# Side-chain swaps in a minibinder against a Bartonella pyrophosphokinase

The target is Bartonella 2-amino-4-hydroxy-6-hydroxymethyldihydropteridine pyrophosphokinase, an enzyme of folate synthesis.

Target sequence: MKAWLGLGGNIGDVCSTFKNALTFLQETNELIVLTSSHLYKTSPWGRVDQNDFLNLCLLIETTLDPEKLLDKCLYVEKKSGRQRIEKWGPRTLDIDILAYENISYLKTEKLTLPHPFLTERAFVLRPLNDIAPELIISGKTIRQWNAEVVDDNIEKLNFEFIV

Starting binder: GEEEIERLEEEADDAHWDILAVQKRIEWVAFMLKRAEAAGADGEEIEELRAMLRRLRRKLRRLQKRFEELKRRLAEAEAAQ

Backbone model:
């Protein structure tokens, strides 16, 4: 089954954190990363003491159902986040399941699909448009959603992970 | 001893990660509720989301209480070394 993941971070060496996350996601035969988006940077408007956010999206192939995939994502967040600046501080990596093949809607105690922010956040739509412009979410393609959301604080970076 | 300290640290770390996961889930459900209310969703959908949010907030309070207790026990174990 195909799925789309979003990765985010703004603490420490985010690029290294993302590289480690790609390795940890693929530790077993249960998940293979097929494609990675470009990296996107979001500047915090009016906040001089905050770090920029970095985001990317992944297309994966997995044998894990959505809740088991969530467990894997949480495990990888924990494993990649052990490079803490502060004991019991904020996480250095977020991994979200954005969409899952053949599931138009799912709501459980743990998980909502499609991701509730998917069609409303440029930091999700821009990288997702790199790898899945024709994916249909809530009746529109990612290309259509992406064109409708304006955000002047997001920048595409010339950086690609080798997949 | 050292084994108890390591065990308590692992349990506290696990509790902390559980708190972060539940906080993230609360954010998602709260956003969904706000969007559903603005869209005039039916009362059954609104109540389902409100109930889920209440359950998540109760879970968060339990996890936070457990986390504080684990930190207290860890401090006591470290002081006894």
């Amino acid at each position: 089954m195909k799925a789309w993941l979003g990765l985010g971070g703004n603490i420490g060496d985010v690029c290294s954190t993302f590289k480690n996350a790609l390795t940890f996601l693929q530790e077993t035969n249960e998940l293979i990363v097929l494609t990675s988006s470009h990296l996107y940077k979001t500047s915090p408007w009016g906040r001089v003491d905050q770090n920029d956010f970095l985001n990317l999206c992944l297309l994966i192939e997995t044998t894990l159902d959505p809740e088991k995939l969530l467990d894997k994502c949480l495990y990888v967040e924990k494993k990649s986040g052990r490079q803490r600046i502060e004991k019991w501080g904020p996480r250095t990596l977020d991994i979200d399941i954005l969409a899952y093949e053949n599931i138009s809607y799912l709501k459980t105690e743990k998980l909502t699909l499609p991701h509730p922010f998917l069609t409303e956040r440029a930091f999700v739509l821009r990288p997702l448009n790199d790898i899945a412009p024709e994916l249909i979410i809530s009746g529109k393609t990612i290309r259509q959603w992406n064109a409708e959301v304006v955000d002047d604080n997001i920048e595409k970076l010339n950086f690609e992970f080798i997949v | 001893g050292e084994e108890e300290i390591e065990r308590l640290e692992e349990e506290a770390d696990d509790a902390h990660w559980d708190i972060l996961a539940v906080q993230k889930r609360i954010e998602w459900v709260a956003f969904m509720l706000k969007r559903a209310e603005a869209a005039g969703a039916d009362g059954e959908e609104i109540e389902e989301l409100r109930a889920m949010l209440r359950r998540l907030r109760r879970k968060l309070r339990r996890l936070q209480k457990r986390f504080e207790e684990l930190k207290r026990r860890l401090a006591e174990a470290e002081a006894a070394q």

The starting design is an 81-residue minibinder that meets the target with two helices. Helix 1 makes most of the contacts, running from the target's Trp88 loop, past Glu77 and Lys78, to the stretch from Thr108 to Glu120. Helix 2 adds packing around the target's Trp88 and salt bridges to its Lys107 and Glu109.

All structures and binding effects here are computed and would need experiments to confirm them. Each variant makes one swap in the running best, which begins as the starting design.

## 1. R57Q

After R57Q, the binder is predicted to hold the target about as tightly as the running best does. Neither arginine nor glutamine makes steady target contact from this helix 2 position, so removing the charge breaks no interaction. Arg57 stays.

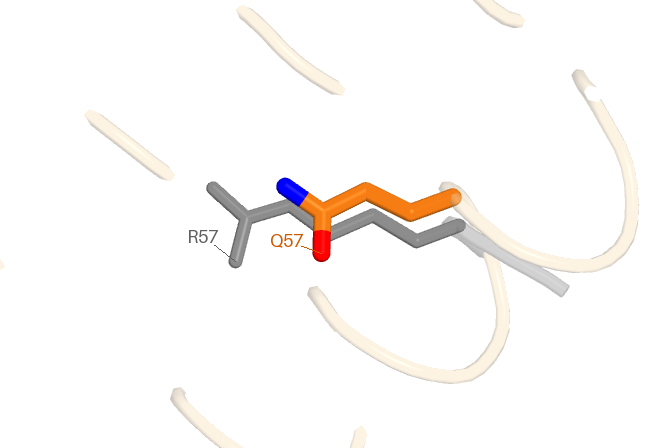
R57Q, with no target residue near enough to draw; close-ups show the old side chain in gray, the new one in orange and target residues in blue. Only one of the repeated predictions is pictured each time, with dashes for its possible hydrogen bonds; a bond that most other predictions lack is treated as absent in the text.

## 2. K65R

Provided K65R is present, the binder's modelled grip should stay about the same. The swap keeps a positive charge on helix 2, and neither side chain engages the target consistently. It is not carried forward.

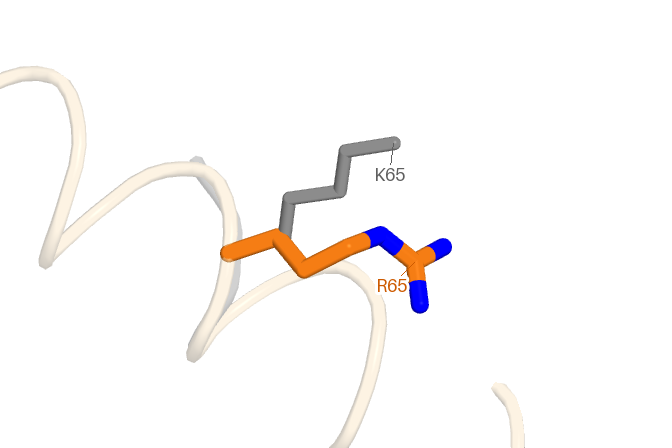
K65R, with no target residue close enough to show.

## 3. M32R

For predicted binding, M32R is detrimental. Met32 on helix 1 packs against the target's Thr112 and Pro116, while the arginine variant yields no reliable bound structure. A charged tip probably suits this spot less well than a flexible, nonpolar chain, so Met32 stays.

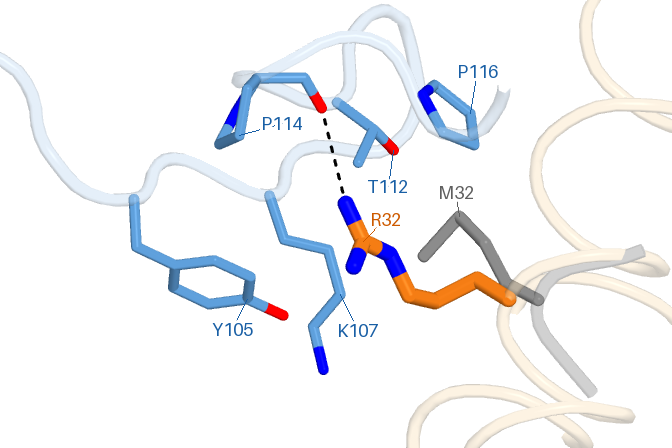
M32R beside the target's Lys107, Thr112 and Pro116.

## 4. R25M

Compared with the running best, R25M produces much looser computed binding. Arg25 on helix 1 hydrogen-bonds to the target's Thr112 and the backbone of Thr108 and Glu109, and lies against Lys110 and Leu111. With methionine, the binder cannot be placed with confidence. Methionine donates no side-chain hydrogen bonds, which likely explains the drop, and the swap is discarded.

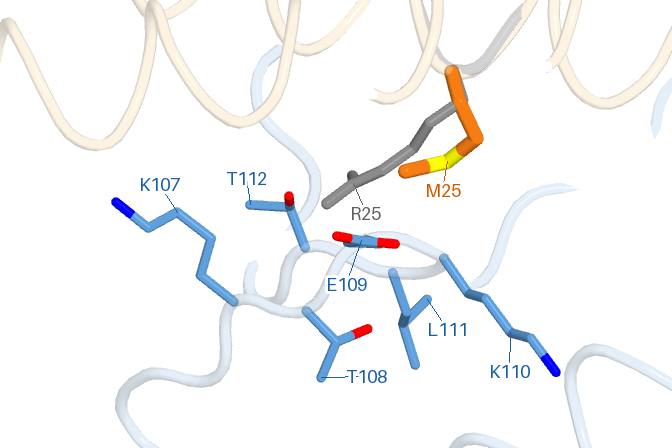
R25M at the target loop from Lys107 to Thr112.

## 5. D13H

Under D13H, predicted affinity hardly moves. Asp13 on helix 1 forms salt bridges with the target's Arg82 and Arg84. Histidine instead hydrogen-bonds to the Lys78 backbone and rests on Gly81 and Arg82.

Elsewhere, the binder's His16 loses its bond to the target's Trp88 backbone, and Lys24 loses its links to Glu77 and Ile95. Gains and losses seem to cancel, and Asp13 remains.

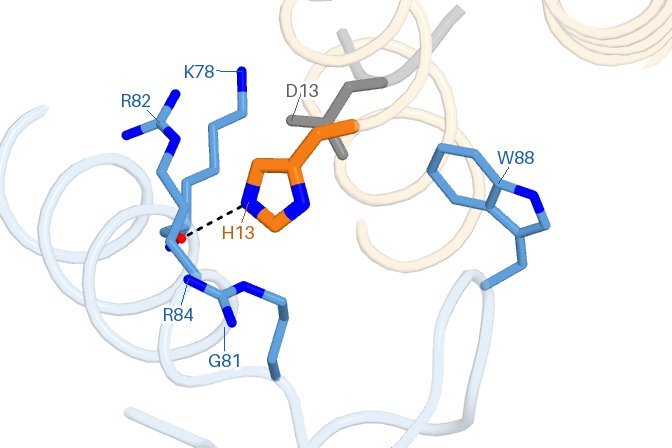
D13H among the target's Lys78, Gly81, Arg82 and Arg84.

## 6. A12F

A12F may render the binder far less potent than the running best, by prediction. Ala12 on helix 1 sits against the target's Trp88, and the phenylalanine variant has no trustworthy placement. The binder's His16, Phe67, Lys71 and Leu74 also surround that tryptophan, so there is probably no room for another ring. Ala12 stays.

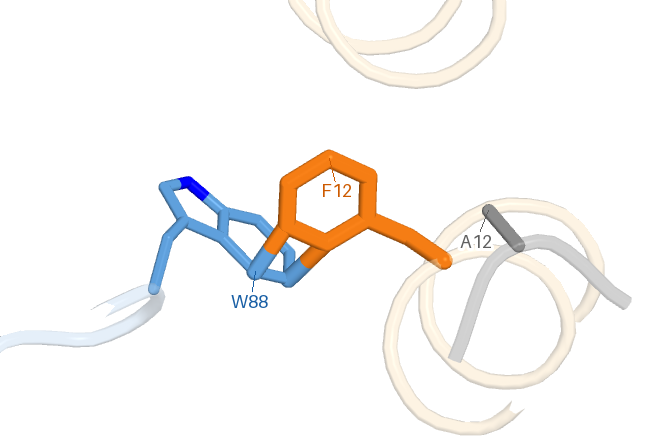
A12F next to the target's Trp88.

## 7. M32Y

After M32Y, the binder is expected to hold on more loosely than the running best does. As with arginine, no dependable complex emerges to show what replaces methionine's packing on the target's Thr112 and Pro116. Both replacements are larger and polar at the tip, suggesting a site that prefers a slim, nonpolar chain. Met32 is kept.

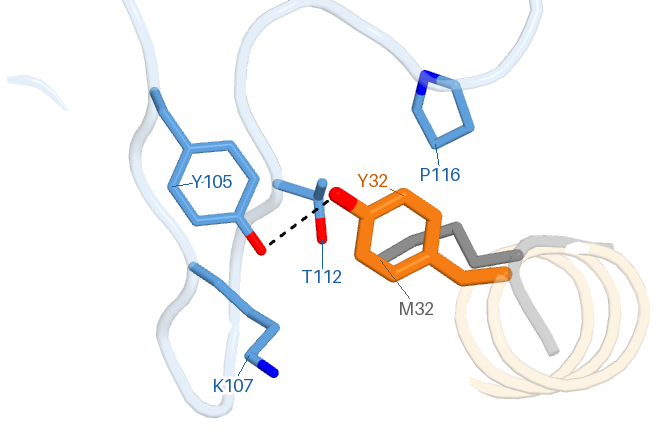
M32Y near the target's Tyr105, Thr112 and Pro116.

## 8. D13W

With D13W present, the predicted hold stays roughly level. Tryptophan trades aspartate's salt bridges for packing across the target's Lys78, Gly81, Arg82, Arg84 and Trp88. Meanwhile, the binder's His16 and Leu74 each lose a contact with Trp88, and its Lys24 no longer bonds to the Ile95 backbone. Position 13 appears tolerant, but neither ring offers a net gain, so Asp13 stays.

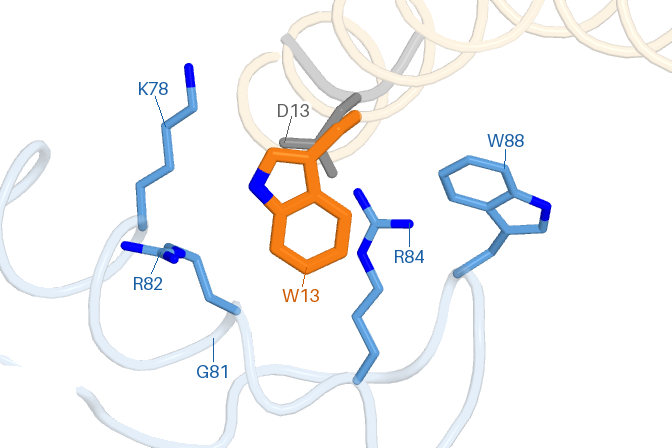
D13W with the target's Lys78, Arg82, Arg84 and Trp88.

## 9. A21Y

For binding to the target, A21Y is predicted to be beneficial. Ala21 on helix 1 only grazes the target's Leu74 and Arg91. Tyrosine reaches Leu70 and Leu74 and hydrogen-bonds to the Lys110 backbone.

Covering those leucines while adding a polar anchor apparently outweighs the loss of the binder's Lys24 contacts with Glu77 and Ile95. This variant becomes the running best.

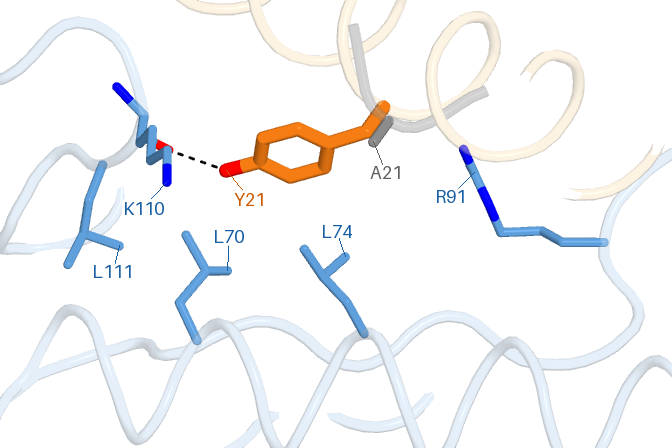
A21Y beside the target's Leu70, Leu74 and Lys110.

## 10. E9T

Set against the running best, E9T produces about equivalent modelled binding. Glu9 on helix 1 pairs with the target's Lys87, whereas the short, neutral threonine finds no lasting partner. The binder's His16 also loses its bond to the Gly89 backbone, and Met52 comes off Lys107. The salt bridge may be worth little at this edge of the interface. Glu9 remains.

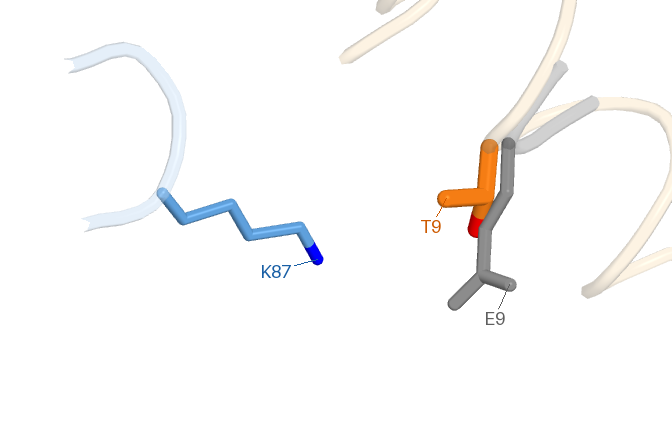
E9T and the target's Lys87.

## 11. W28E

Under W28E, the computed affinity moves upward. Trp28 on helix 1 packs against the target's Asp96, His115, Pro116 and Phe117. Glutamate keeps contact with the last three and adds a hydrogen bond to His115.

That bond may account for the gain, though the contacts explain it only partly: the new charge sits near the negative Asp96, and the binder's Arg35 loses its salt bridge to Glu120. The running best now carries A21Y/W28E.

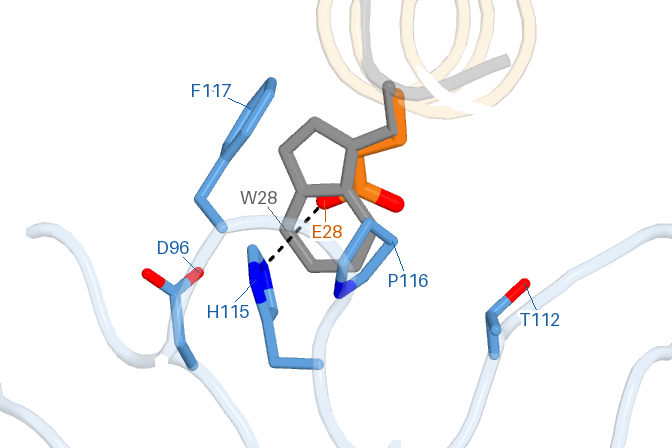
W28E among the target's Asp96, His115, Pro116 and Phe117.

## 12. F31N

F31N may make the binder much less potent than the running best, as modelled. Phe31 on helix 1 covers the target's Pro116, Phe117 and Glu120, but the small, polar asparagine retains only Phe117. The binder's Glu28 also stops packing on His115. Arg35 regains its salt bridge to Glu120, which seems poor compensation for the lost ring. Phe31 stays.

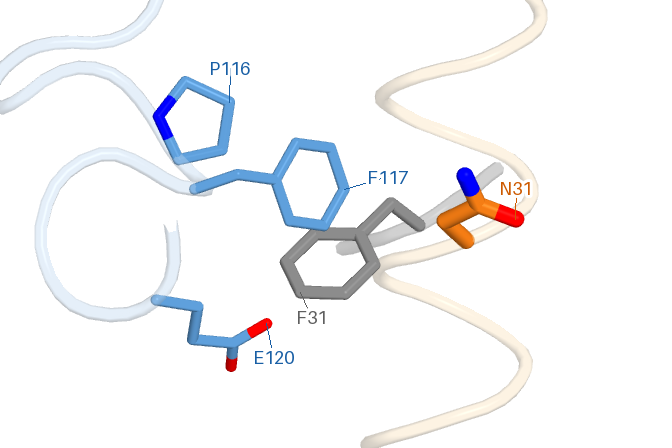
F31N facing the target's Pro116, Phe117 and Glu120.

## 13. F31G

After F31G, the binder's predicted hold is looser than that of the running best. Glycine scarcely reaches the target's Phe117, and the binder's Glu28 again loses its packing on His115. The binder's Arg35 picks up Phe117 and Glu120, and Arg25 packs against Glu109, apparently without replacing the ring. The contacts do not explain why glycine costs less than asparagine. The swap is dropped.

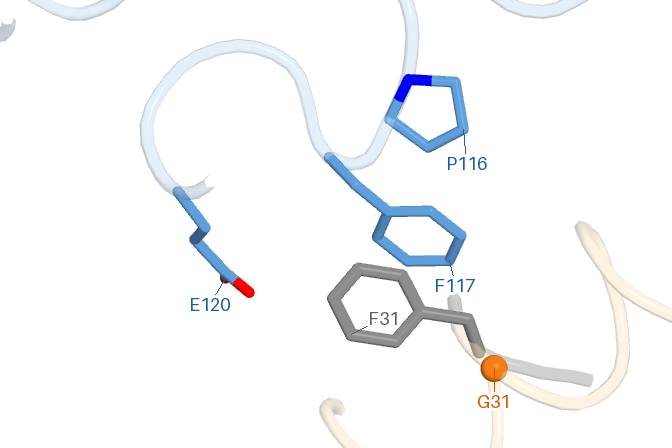
F31G opposite the target's Pro116, Phe117 and Glu120.

## 14. D14Y

Provided D14Y is present, the computed grip should be about unchanged. Asp14 on helix 1 forms a salt bridge with the target's Lys78, which tyrosine merely brushes. This charge pair therefore looks dispensable, but with no gain Asp14 remains.

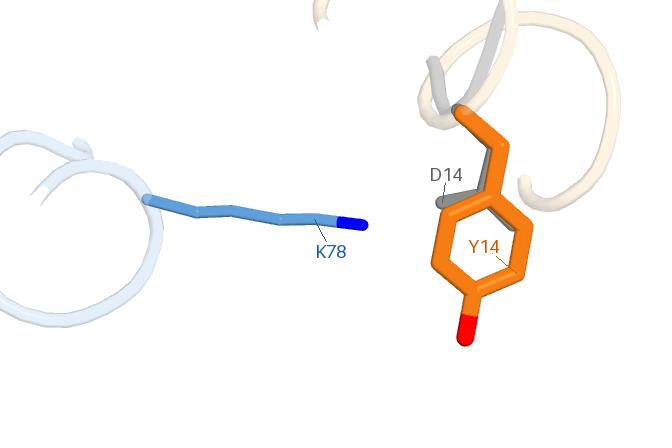
D14Y near the target's Lys78.

## 15. F31M

For modelled binding, F31M is strongly detrimental. Methionine keeps the target's Phe117 but misses Pro116 and Glu120. The binder's Arg25 and Arg35 gain the same contacts as with glycine, while Trp17 leaves Gly81 and Glu28 stops packing on His115. Being hydrophobic does not seem sufficient here, and all three replacements point to a need for the broad, flat ring. Phe31 is kept.

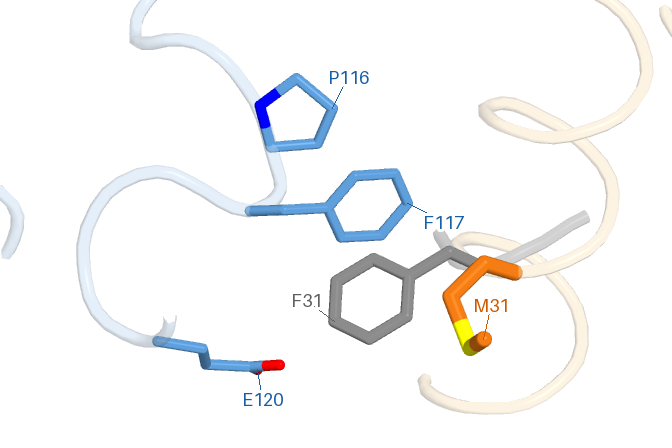
F31M against the target's Pro116, Phe117 and Glu120.

## 16. R25K

Compared with the running best, R25K produces far looser predicted binding. Arg25 by now bonds to the target's Leu111 backbone as well as Thr108, Glu109 and Thr112. Lysine keeps the charge but only packs against Lys110. This suggests the loop needs arginine's spread of hydrogen-bond donors, so Arg25 stays.

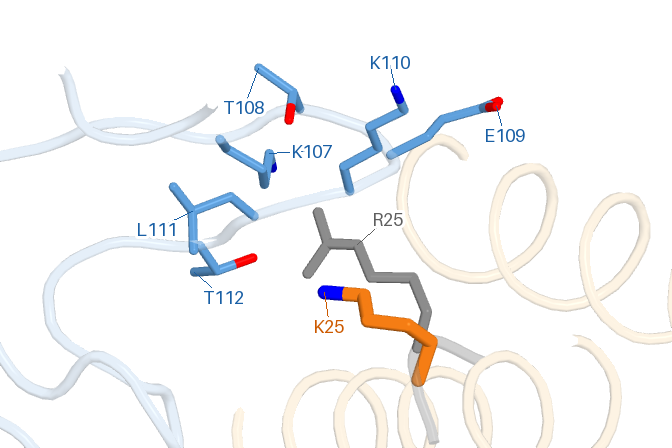
R25K beside the target's Thr108, Glu109, Lys110, Leu111 and Thr112.

## 17. R54E

Under R54E, predicted affinity moves upward. Neither residue at this helix 2 position makes steady contact with the target, so the contacts give no explanation. Reversing the charge might ease repulsion among the binder's nearby arginines, though that is conjecture. The running best becomes A21Y/W28E/R54E.

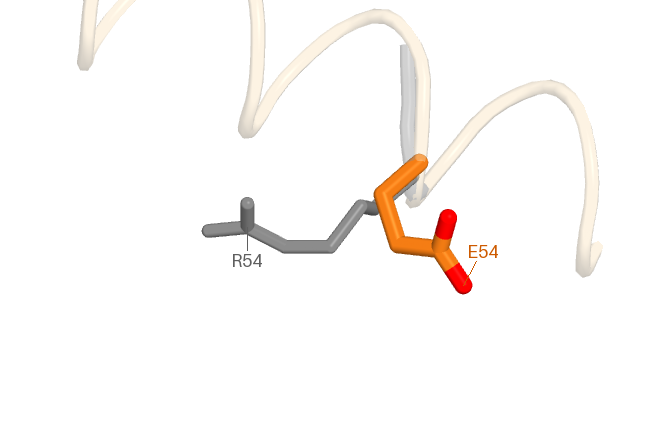
R54E, with no target residue within drawing range.

## 18. R25H

R25H is predicted to render the binder far less potent than the running best. Arginine's network with the target's Thr108 to Thr112 gives way to an uncertain placement. Histidine is shorter and probably cannot span the loop, so like methionine and lysine it fails to stand in for the guanidinium group. Arg25 remains.

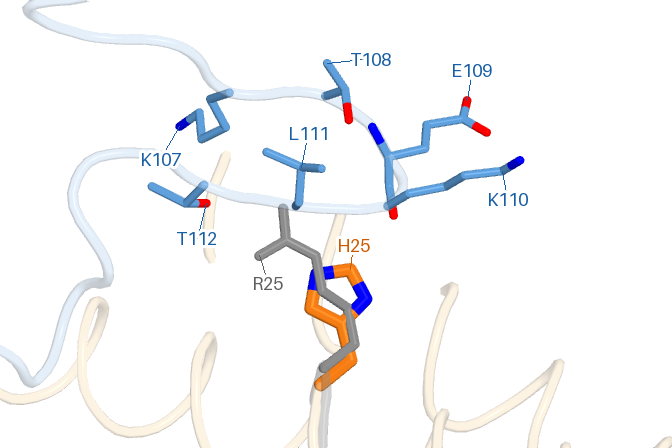
R25H by the target's Lys107 to Thr112 loop.

## What this target wants from a binder

The best design overall is A21Y/W28E/R54E. It is predicted to bind far better than the start, with a confidently modelled interface.

Final binder: GEEEIERLEEEADDAHWDILYVQKRIEEVAFMLKRAEAAGADGEEIEELRAMLERLRRKLRRLQKRFEELKRRLAEAEAAQ

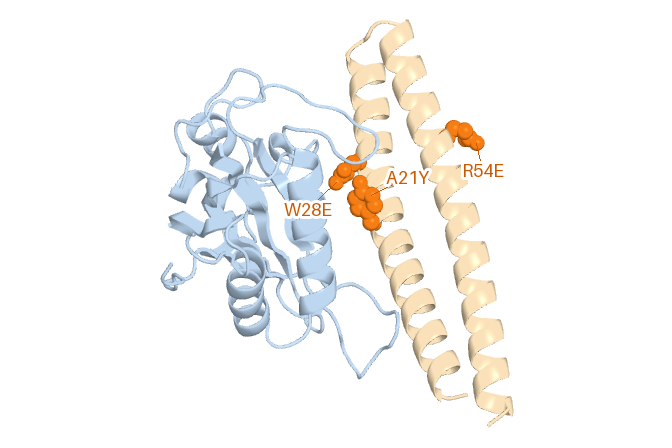
The final complex, with the target in pale blue, the binder in pale orange and the side chains changed by A21Y/W28E/R54E as orange spheres.

The predictions favor an interface carried by helix 1. They call for arginine at binder position 25 to hydrogen-bond with the target's Thr108 to Thr112 loop, and phenylalanine at 31 to cover Pro116 and Phe117. They also favor a small residue at 12 against Trp88 and a flexible, nonpolar methionine at 32.

The predicted gains come from tyrosine at 21, reaching the target's Leu70 and Leu74, and glutamate at 28, bonding to His115. Glutamate at 54 also helps, without steady contact. The binder's salt bridges from positions 9, 13 and 14 look individually replaceable, and the swaps at 57 and 65 make little difference.

On these predictions, avoid bulk at 12, larger polar-tipped side chains at 32, losing the ring at 31, and replacing Arg25, even with lysine.